# Designing a minibinder against a clostridial glycerol operon regulatory protein

The target, a glycerol operon regulatory protein from Clostridia (possibly one domain of it): METEVKVKSLQKAIEVLNCFTRKPNLGVTEISEQLGLYKSNVHNILNTYKAMGYLEQDPETGKYSLGIGIFDLSRALGDRFTLTKVAMPYMQELANTTNKNVYLAVPREDEVLYLDATYPADATYLMRSLLGERAKMYCTGLGKAMLSGMNSGQIEECISADMRPYTENTITDRQQLLEELQLTKVRGYAIDNMEHEFGIKCVALPIFDNRRQVVAAISVSGASVHFTDEKIVEIAELIKKYVKLIESRI

The starting minibinder, 65 residues long: SFDLSELPEDTRALVEELIENLKKYKGNPEENADRYADIVRRYFGISEETYRNILNLLREVVRSR

Here is the predicted structure of the unmutated complex.
């Protein structure tokens, strides 16, 4: 499965580029310290990316950011991502019906990668995009939903080795998490009980492909005060309806 | 002085829950107060004046611990 890296300098260049997936503006010193690379090497790599159009540099700060050349790669990848195209109308209906935020994510290592979000049509509050952000599986409804649909080997690969608390409600014990995942599997939905952010609850379900592999999860999220036990069950059944529609079309 | 009873019922309920958590949780209490005010703003569409009142209230809860 894994192949040995044959071009070490290319590996370093890719590692430098990947820093921009976590922070949008970076300088030579920040990257040098993060990766343990000499500043001269980082500077040359960044300027090569700049010359190729993959990075841009702010003339006032000297910091770099992703350039327009990345767009072509992203577009080519997006042509194969039919899940978001299929899911979007159902996510919007779900947001409007529940009057809550709806998120779609895919598994990526021990994290969920947010692909899309929908908000109630009449929302009057400030919302920020989560597109491209990541969160740990063990502390999110999306993550626990995905993990509950995986076999034990897949769970072993996707559970974080170090489960730090984000709130006092975060499950940080491995055995307790496994018990939560079993409950999630039997119940048919995951609950984020203010485990990622205090004051915020979430209900989530996994999305399976036709080979019964977990490929994504969808969630309904909002202020904790709007999630009574009865409301959670109602939301879970509504999500299940839309997940079945999504699964039939991917 | 800002009076919580002036808030809509569900906004007030969230703010009260956040206050109780700030009194108990040992993390970075000032940073949590600011996060919690932002959560109320993100989910309830409150005015800038109401946001500042809630923020000041939550910061005062932290100071009085």
């Amino acid at each position: 499965m894994e192949t040995e890296v044959k071009v070490k300098s290319l590996q370093k260049a890719i590692e430098v580029l990947n820093c921009f997936t976590r922070k949008p503006n970076l300088g030579v010193t920040e990257i040098s310290e993060q990766l343990g690379l000499y500043k001269s090497n980082v500077h040359n790599i960044l300027n090569t990316y700049k010359a190729m159009g993959y990075l841009e540099q702010d003339p006032e700060t000297g910091k770099y950011s992703l350039g327009i050349g990345i767009f072509d790669l992203s577009r080519a990848l997006g042509d194969r991502f039919t899940l978001t195209k299929v899911a979007m109308p159902y996510m919007q209906e779900l947001a409007n019906t529940t009057n809550k935020n709806v998120y779609l994510a895919v598994p990526r290592e021990d994290e969920v990668l947010y692909l899309d979000a929908t908000y109630p049509a009449d929302a009057t509050y400030l919302m920020r995009s989560l597109l491209g952000e990541r969160a740990k599986m063990y502390c999110t409804g999306l993550g626990k939903a995905m993990l509950s649909g995986m076999n034990s080997g897949q769970i072993e690969e996707c559970i974080s080795a170090d489960m730090r608390p984000y709130t006092e409600n975060t499950i940080t014990d491995r055995q307790q998490l496994l018990e939560e995942l079993q409950l999630t599997k039997v119940r048919g939905y995951a609950i984020d009980n203010m485990e990622h952010e205090f004051g915020i609850k979430c209900v989530a379900l996994p999305i399976f492909d036709n080979r019964r592999q977990v490929v994504a999860a969808i969630s309904v999220s909002g202020a904790s005060v709007h999630f009574t036990d009865e409301k959670i069950v109602e939301i879970a059944e509504l999500i299940k309806k839309y997940v079945k529609l999504i699964e039939s079309r991917i | 002085s800002f009076d919580l009873s002036e808030l809509p019922e569900d906004t007030r309920a969230l703010v009260e829950e956040l206050i109780e958590n700030l009194k108990k949780y040992k993390g970075n209490p000032e940073e949590n107060a600011d996060r919690y005010a932002d959560i109320v703003r993100r989910y309830f569409g409150i005015s800038e004046e109401t946001y500042r009142n809630i923020l000041n209230l939550l910061r005062e809860v932290v100071r009085s611990r």

The site on the target includes the loop residues E168, M194, E197, F198 and G199, the strand residues I200, G222 and A223, and the helical residues S224, V225 and H226, with Y125 and L126 nearby. The binder meets it with its first two helices and the loop between them.

All structures and binding outcomes here are computed predictions, and none comes from an experiment. Each step mutates the best design so far, called the parent sequence, and is compared with it.

## Helix 2 and the target's strands

What does Y43→E do in binder helix 2, where the tyrosine rests against the target's I200 and G222?

The variant is a better predicted binder and becomes the parent sequence. E43 keeps both contacts and also reaches the target's A223, forming a hydrogen bond to its backbone. A carboxylate is a good partner for a backbone NH, which may explain the gain.

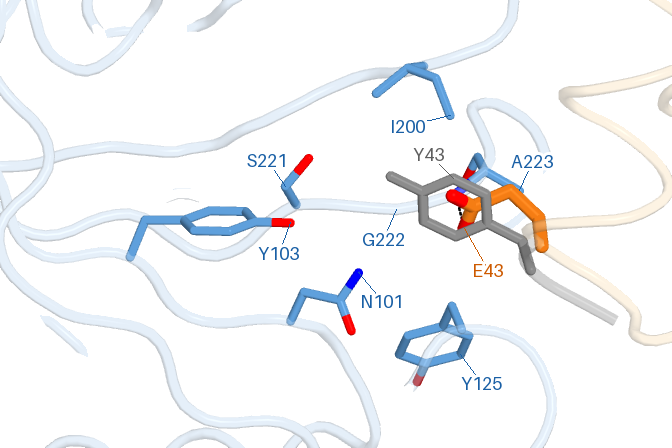
Y43→E, with the old side chain in gray, the new one in orange, and target residues including I200, G222 and A223 in blue. Dashes in these pictures mark polar contacts in a single prediction; only those that persist from model to model count as bonds in the text.

## Around the target's E168

Binder N21 hydrogen-bonds to the target's E168 and touches F198, while Y25, in the binder's loop, lies against E168. How does N21→H/Y25→R fare?

It ranks far lower. H21 keeps the asparagine's contacts, and R25 forms a salt bridge with E168 and a hydrogen bond to the backbone of target Y166. Binder E43 also gains a backbone hydrogen bond with target Y125. These added bonds do not explain the drop.

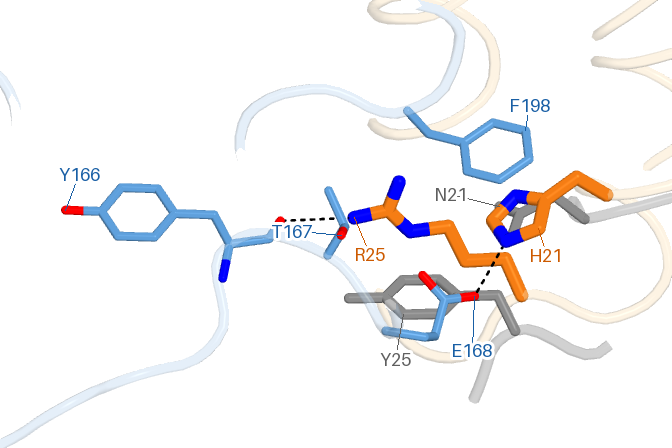
N21→H/Y25→R beside target residues Y166, T167, E168 and F198.

What about N21→H alone, replacing the same partner of E168 and F198?

The ranking is about level, and the parent sequence stays. H21 touches both target residues, though without the hydrogen bond. Histidine seems tolerated, which points to R25 as the trouble in the previous step.

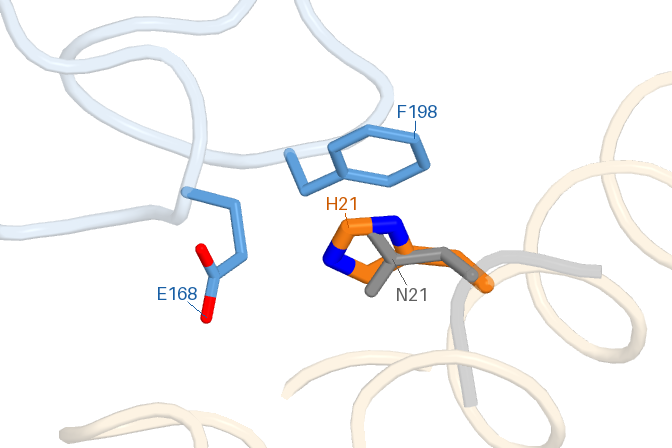
N21→H with the target's E168 and F198.

How does N21→H/P29→G compare, pairing that mutation with one at a binder loop proline that has no lasting contact with the target?

This pair is superior by the score, and both mutations are carried forward. H21 now hydrogen-bonds to E168 while touching E168 and F198, and G29 makes no regular contact. Since histidine alone changes little, glycine appears to make the difference, perhaps by letting the loop and nearby helix settle differently.

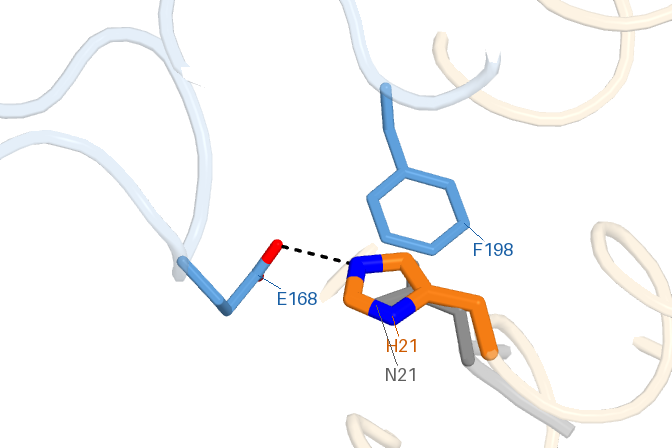
The N21→H mutation of this pair, near target E168 and F198.

## Across the face, from E168 to H226

L14, in binder helix 1, sits against the target's G199 and V225, and Y25 against E168. What comes of L14→Q/Y25→R?

The result is a much poorer predicted binder. Q14 still touches V225 and hydrogen-bonds to target S224 and to the backbones of S224 and V225. However, R25 only grazes E168, and binder A13 loses V225. Suspicion again falls on R25, though this step cannot separate the two mutations.

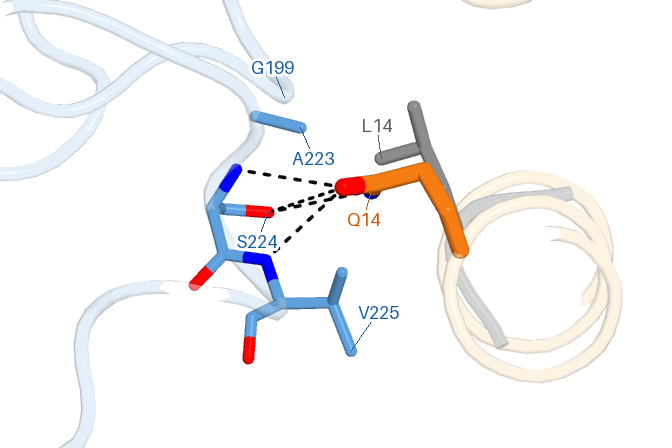
L14→Q among target residues G199, A223, S224 and V225.

And Y25→R/I39→M, which replaces the tyrosine on E168 and a helix 2 isoleucine touching the target's E197 and I200?

This too ranks far below the parent sequence. M39 contacts G199 and I200, R25 hardly reaches E168, and binder L14 loses V225. With R25 present, little can be concluded about methionine itself.

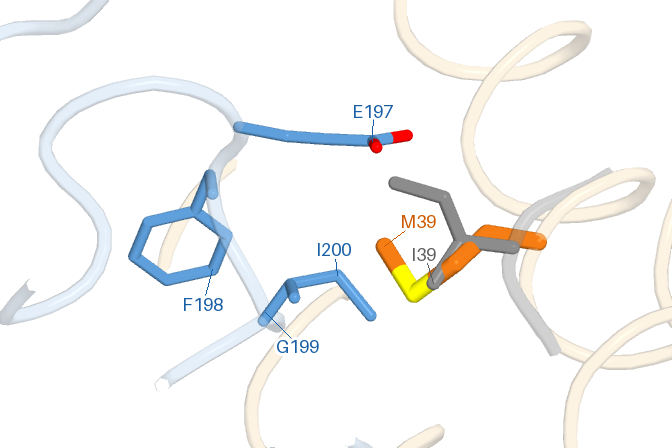
I39→M beside the target stretch from E197 to I200.

What happens with L14→Q/I39→L, changing the binder's contacts with G199 and V225 and with E197 and I200?

Predicted binding is essentially unchanged, so neither mutation is kept here. Q14 repeats its hydrogen bonds, and L39 lies along E197, G199 and I200. Binder F44 picks up V225 as A13 loses it, and E43 loses G222. Gains and losses may cancel, particularly as glutamine must give up bonds to water to form bonds to the target.

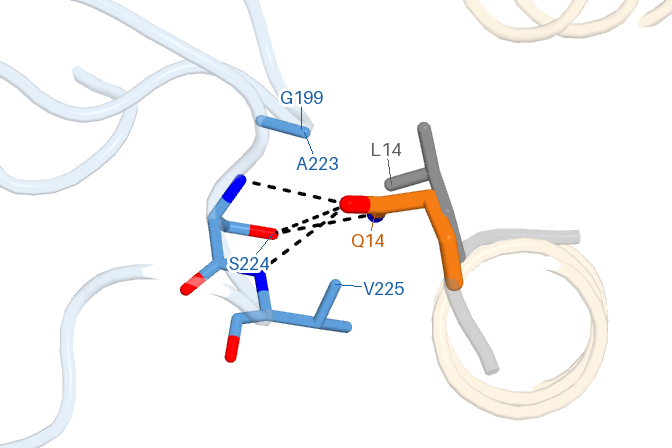
L14→Q facing the target's G199, S224 and V225.

Binder A13 and L14 both touch V225, with L14 also on G199, and binder Y36 leans on F198. Where does A13→L/L14→Q/Y36→H rank?

It is inferior by the score. L13 and H36 keep their predecessors' partners, and Q14 bonds as before, so the contacts offer no clear cause. Histidine may cover F198 less well than tyrosine, or leucine may crowd position 13, but neither is tested alone.

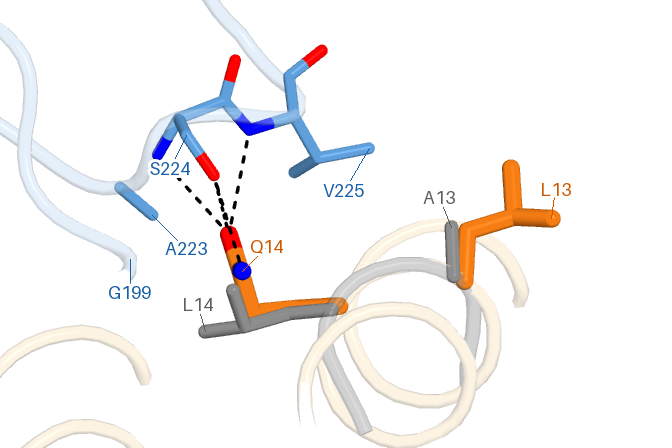
A13→L and L14→Q near target S224 and V225.

What if E43→Y restores the original tyrosine, replacing the glutamate that touches I200, G222 and A223 and bonds to the A223 backbone?

The reversion ranks far lower. Y43 retains I200 and G222 but loses A223 altogether. The exchange favors glutamate in both directions, supporting the idea that this spot rewards a side chain able to engage the target's backbone.

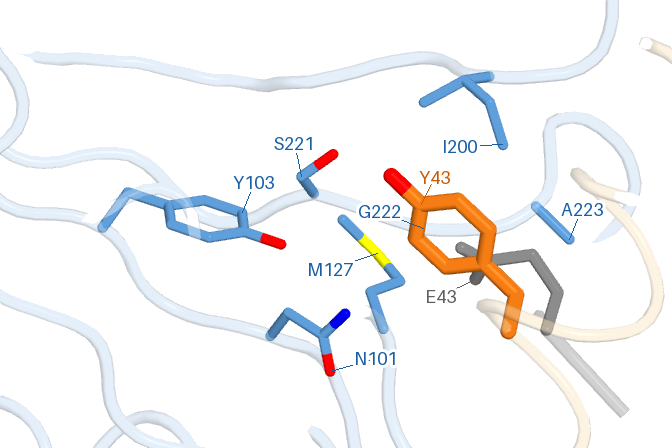
E43→Y amid target residues including I200, G222 and A223.

What does Y25→R do by itself, removing the ring that rests on E168?

It gives a far poorer predicted binder. R25 touches E168 and forms a salt bridge with it, while binder H21 loses its close packing against that glutamate. Every R25 variant has fallen sharply, with or without the salt bridge. The tyrosine may therefore help shape the loop and its surroundings in a way that a flexible, charged side chain cannot.

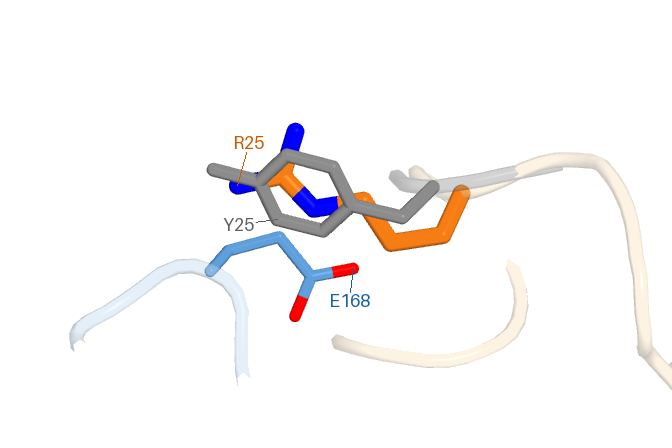
Y25→R next to the target's E168.

Binder D10 lies against the target's H226 and hydrogen-bonds to it, whereas binder R41 only brushes target Y125. How does D10→S/R41→V turn out?

The pair is markedly inferior by the score. S10 keeps a hydrogen bond to H226 but no longer nestles against it, V41 remains marginal, and binder I39 loses E197. Aspartate's size or charge may matter beside histidine, or valine, a poor helix former, may unsettle helix 2.

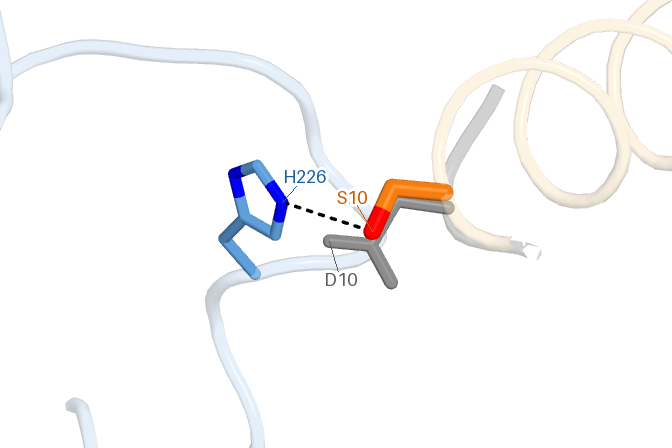
D10→S beside target H226.

## The F198 loop and its flanks

What follows from N28→L/I39→L/R59→K? In the parent sequence, I39 touches the target's E197 and I200, while N28 in the loop and R59 in helix 3 have no consistent target contact.

The variant ranks higher, and all three mutations enter the parent sequence. L28 now rests against E168, and L39 against G199 and I200, although binder L14 loses G199 and E43 loses G222. The new loop contact is a plausible cause, since L39 earlier belonged to a neutral pair, but no variant isolates it.

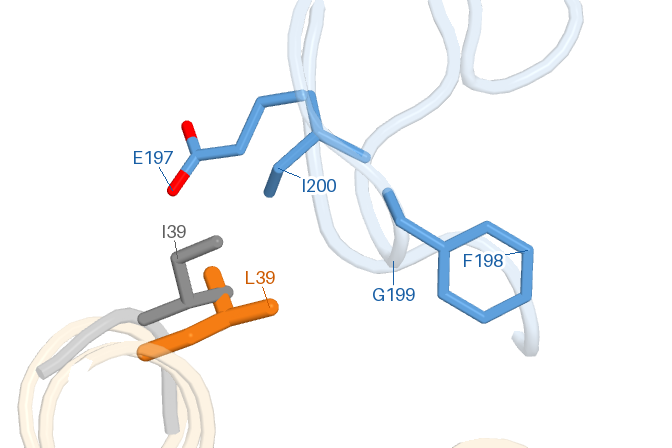
I39→L against target E197, F198, G199 and I200.

Binder L18 sits against the target's F198. What is the effect of L18→I, which moves the side chain's branch point?

Isoleucine makes for a poorer predicted binder. I18 still touches F198, but binder E17 loses that ring, and E43 loses its hydrogen bond to A223. Branching next to the backbone may shift the helix enough to disturb contacts elsewhere.

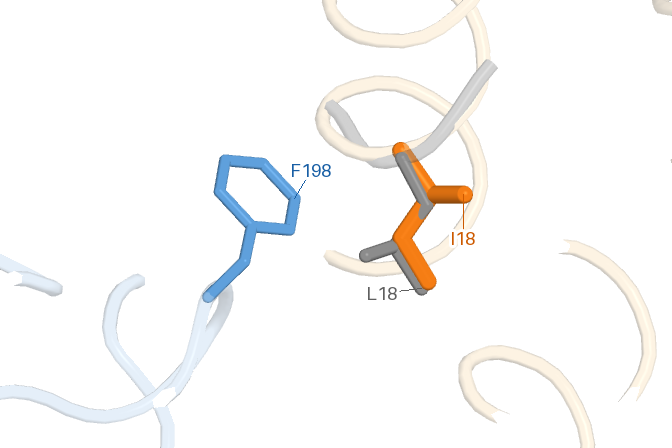
L18→I with the target's F198.

How does A13→L/E17→D fare, given that A13 touches V225, while E17 lies against the target's M194 and F198 and hydrogen-bonds to S224?

It falls far down the ranking. L13 scarcely meets V225, and D17 only skims F198 and V225, with the M194 contact and S224 bond gone. Aspartate keeps the charge but is one carbon shorter, so lost reach is a likely cause. L13 may also contribute.

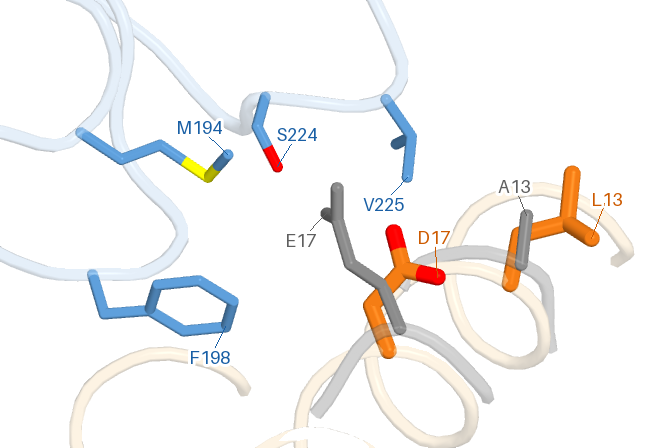
A13→L/E17→D near target M194, F198, S224 and V225.

Binder E17 bonds to S224, R42 forms a salt bridge with the target's E197, and E43 bonds to the A223 backbone. What does E17→Y/R42→K/E43→S do?

By the score it is far inferior. The binder cannot be placed reliably on the target, so its new contacts are unknown. Replacing these polar anchors together may remove too much of what positions it.

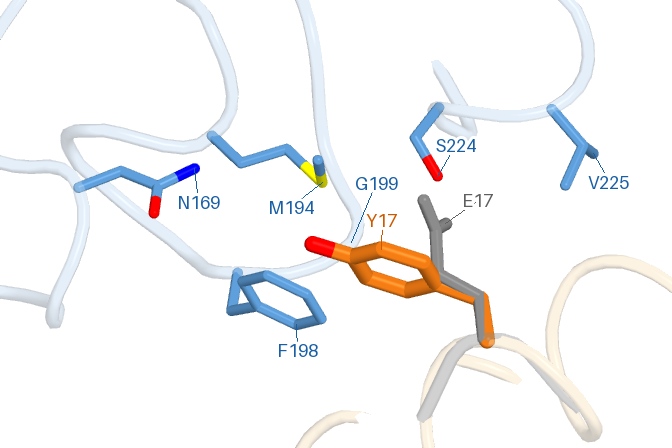
E17→Y, with the variant laid onto the parent sequence's pose, near target M194, F198 and S224.

What about R35→Y/R42→K in helix 2, where R35 has no regular target partner and R42 pairs with E197?

This is a much poorer predicted binder. Y35 touches E197 and hydrogen-bonds to it, but K42 lies against target Y125 and the salt bridge disappears. Arginine's longer reach and forked tip may suit E197 better, with a neutral hydrogen bond unable to compensate, though the two mutations are not separated.

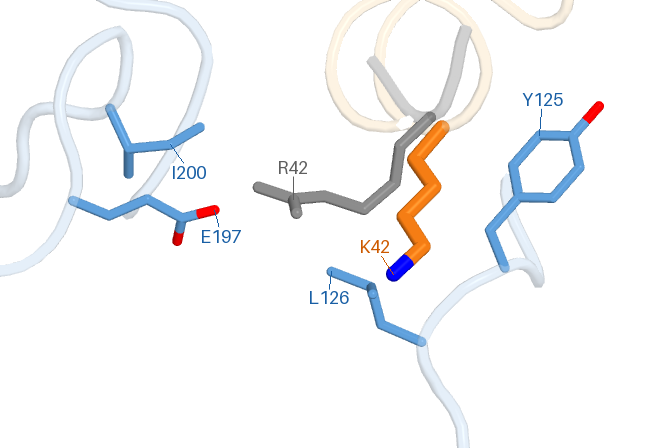
R42→K among target residues Y125, L126, E197 and I200.

Binder L14 touches V225, and H21 lies against E168 and F198 while hydrogen-bonding to E168. Where does L14→I/H21→R land?

It ranks far lower, and its modelled placement is too uncertain to read contacts from. Isoleucine may disturb helix 1, as suspected at position 18, or arginine may fit poorly where the compact histidine sits.

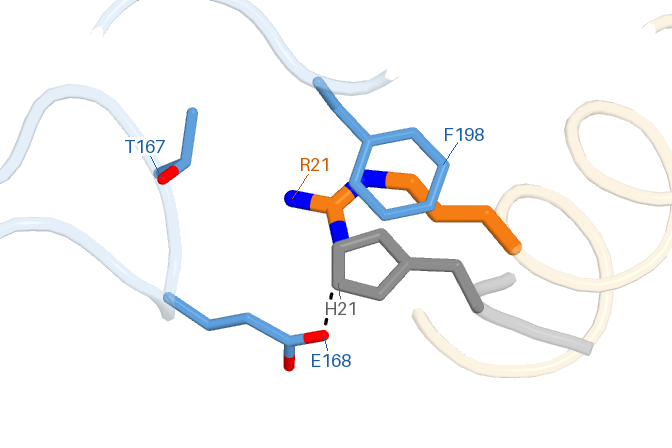
H21→R beside the target's T167, E168 and F198.

## The whole interface

The best design carries N21→H/N28→L/P29→G/I39→L/Y43→E/R59→K. It ranks far above the starting design, and its interface is predicted with confidence.

Its sequence: SFDLSELPEDTRALVEELIEHLKKYKGLGEENADRYADLVRREFGISEETYRNILNLLKEVVRSR

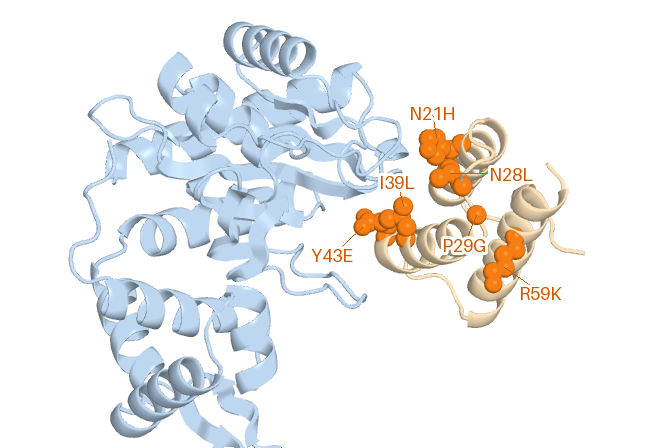
The final complex, with the target in pale blue, the binder in pale orange, and side chains that differ from the start as orange spheres.

The predictions favor a nonpolar center: binder L18 and Y36 on the target's F198, L39 on G199 and I200, A13 and L14 on V225, and F44 on A223 and H226. Glutamine at position 14 appears tolerated, at least alongside L39.

Around that center, they favor polar side chains of suitable reach. The clearest case is binder E43 at the target's A223 backbone. Evidence from combined mutations also supports keeping E17 for S224, R42 for E197 and D10 for H226. Near the target's E168, the preferred binder has histidine at 21, tyrosine at 25 and leucine at 28, with glycine at 29 in the loop.

The predictions disfavor arginine at 25, tyrosine at 43 and isoleucine at 18, each tested alone, and less certainly aspartate at 17, lysine at 42 and leucine at 13. On this surface, shape and reach seem to count for more than simply adding a hydrogen bond or an opposite charge.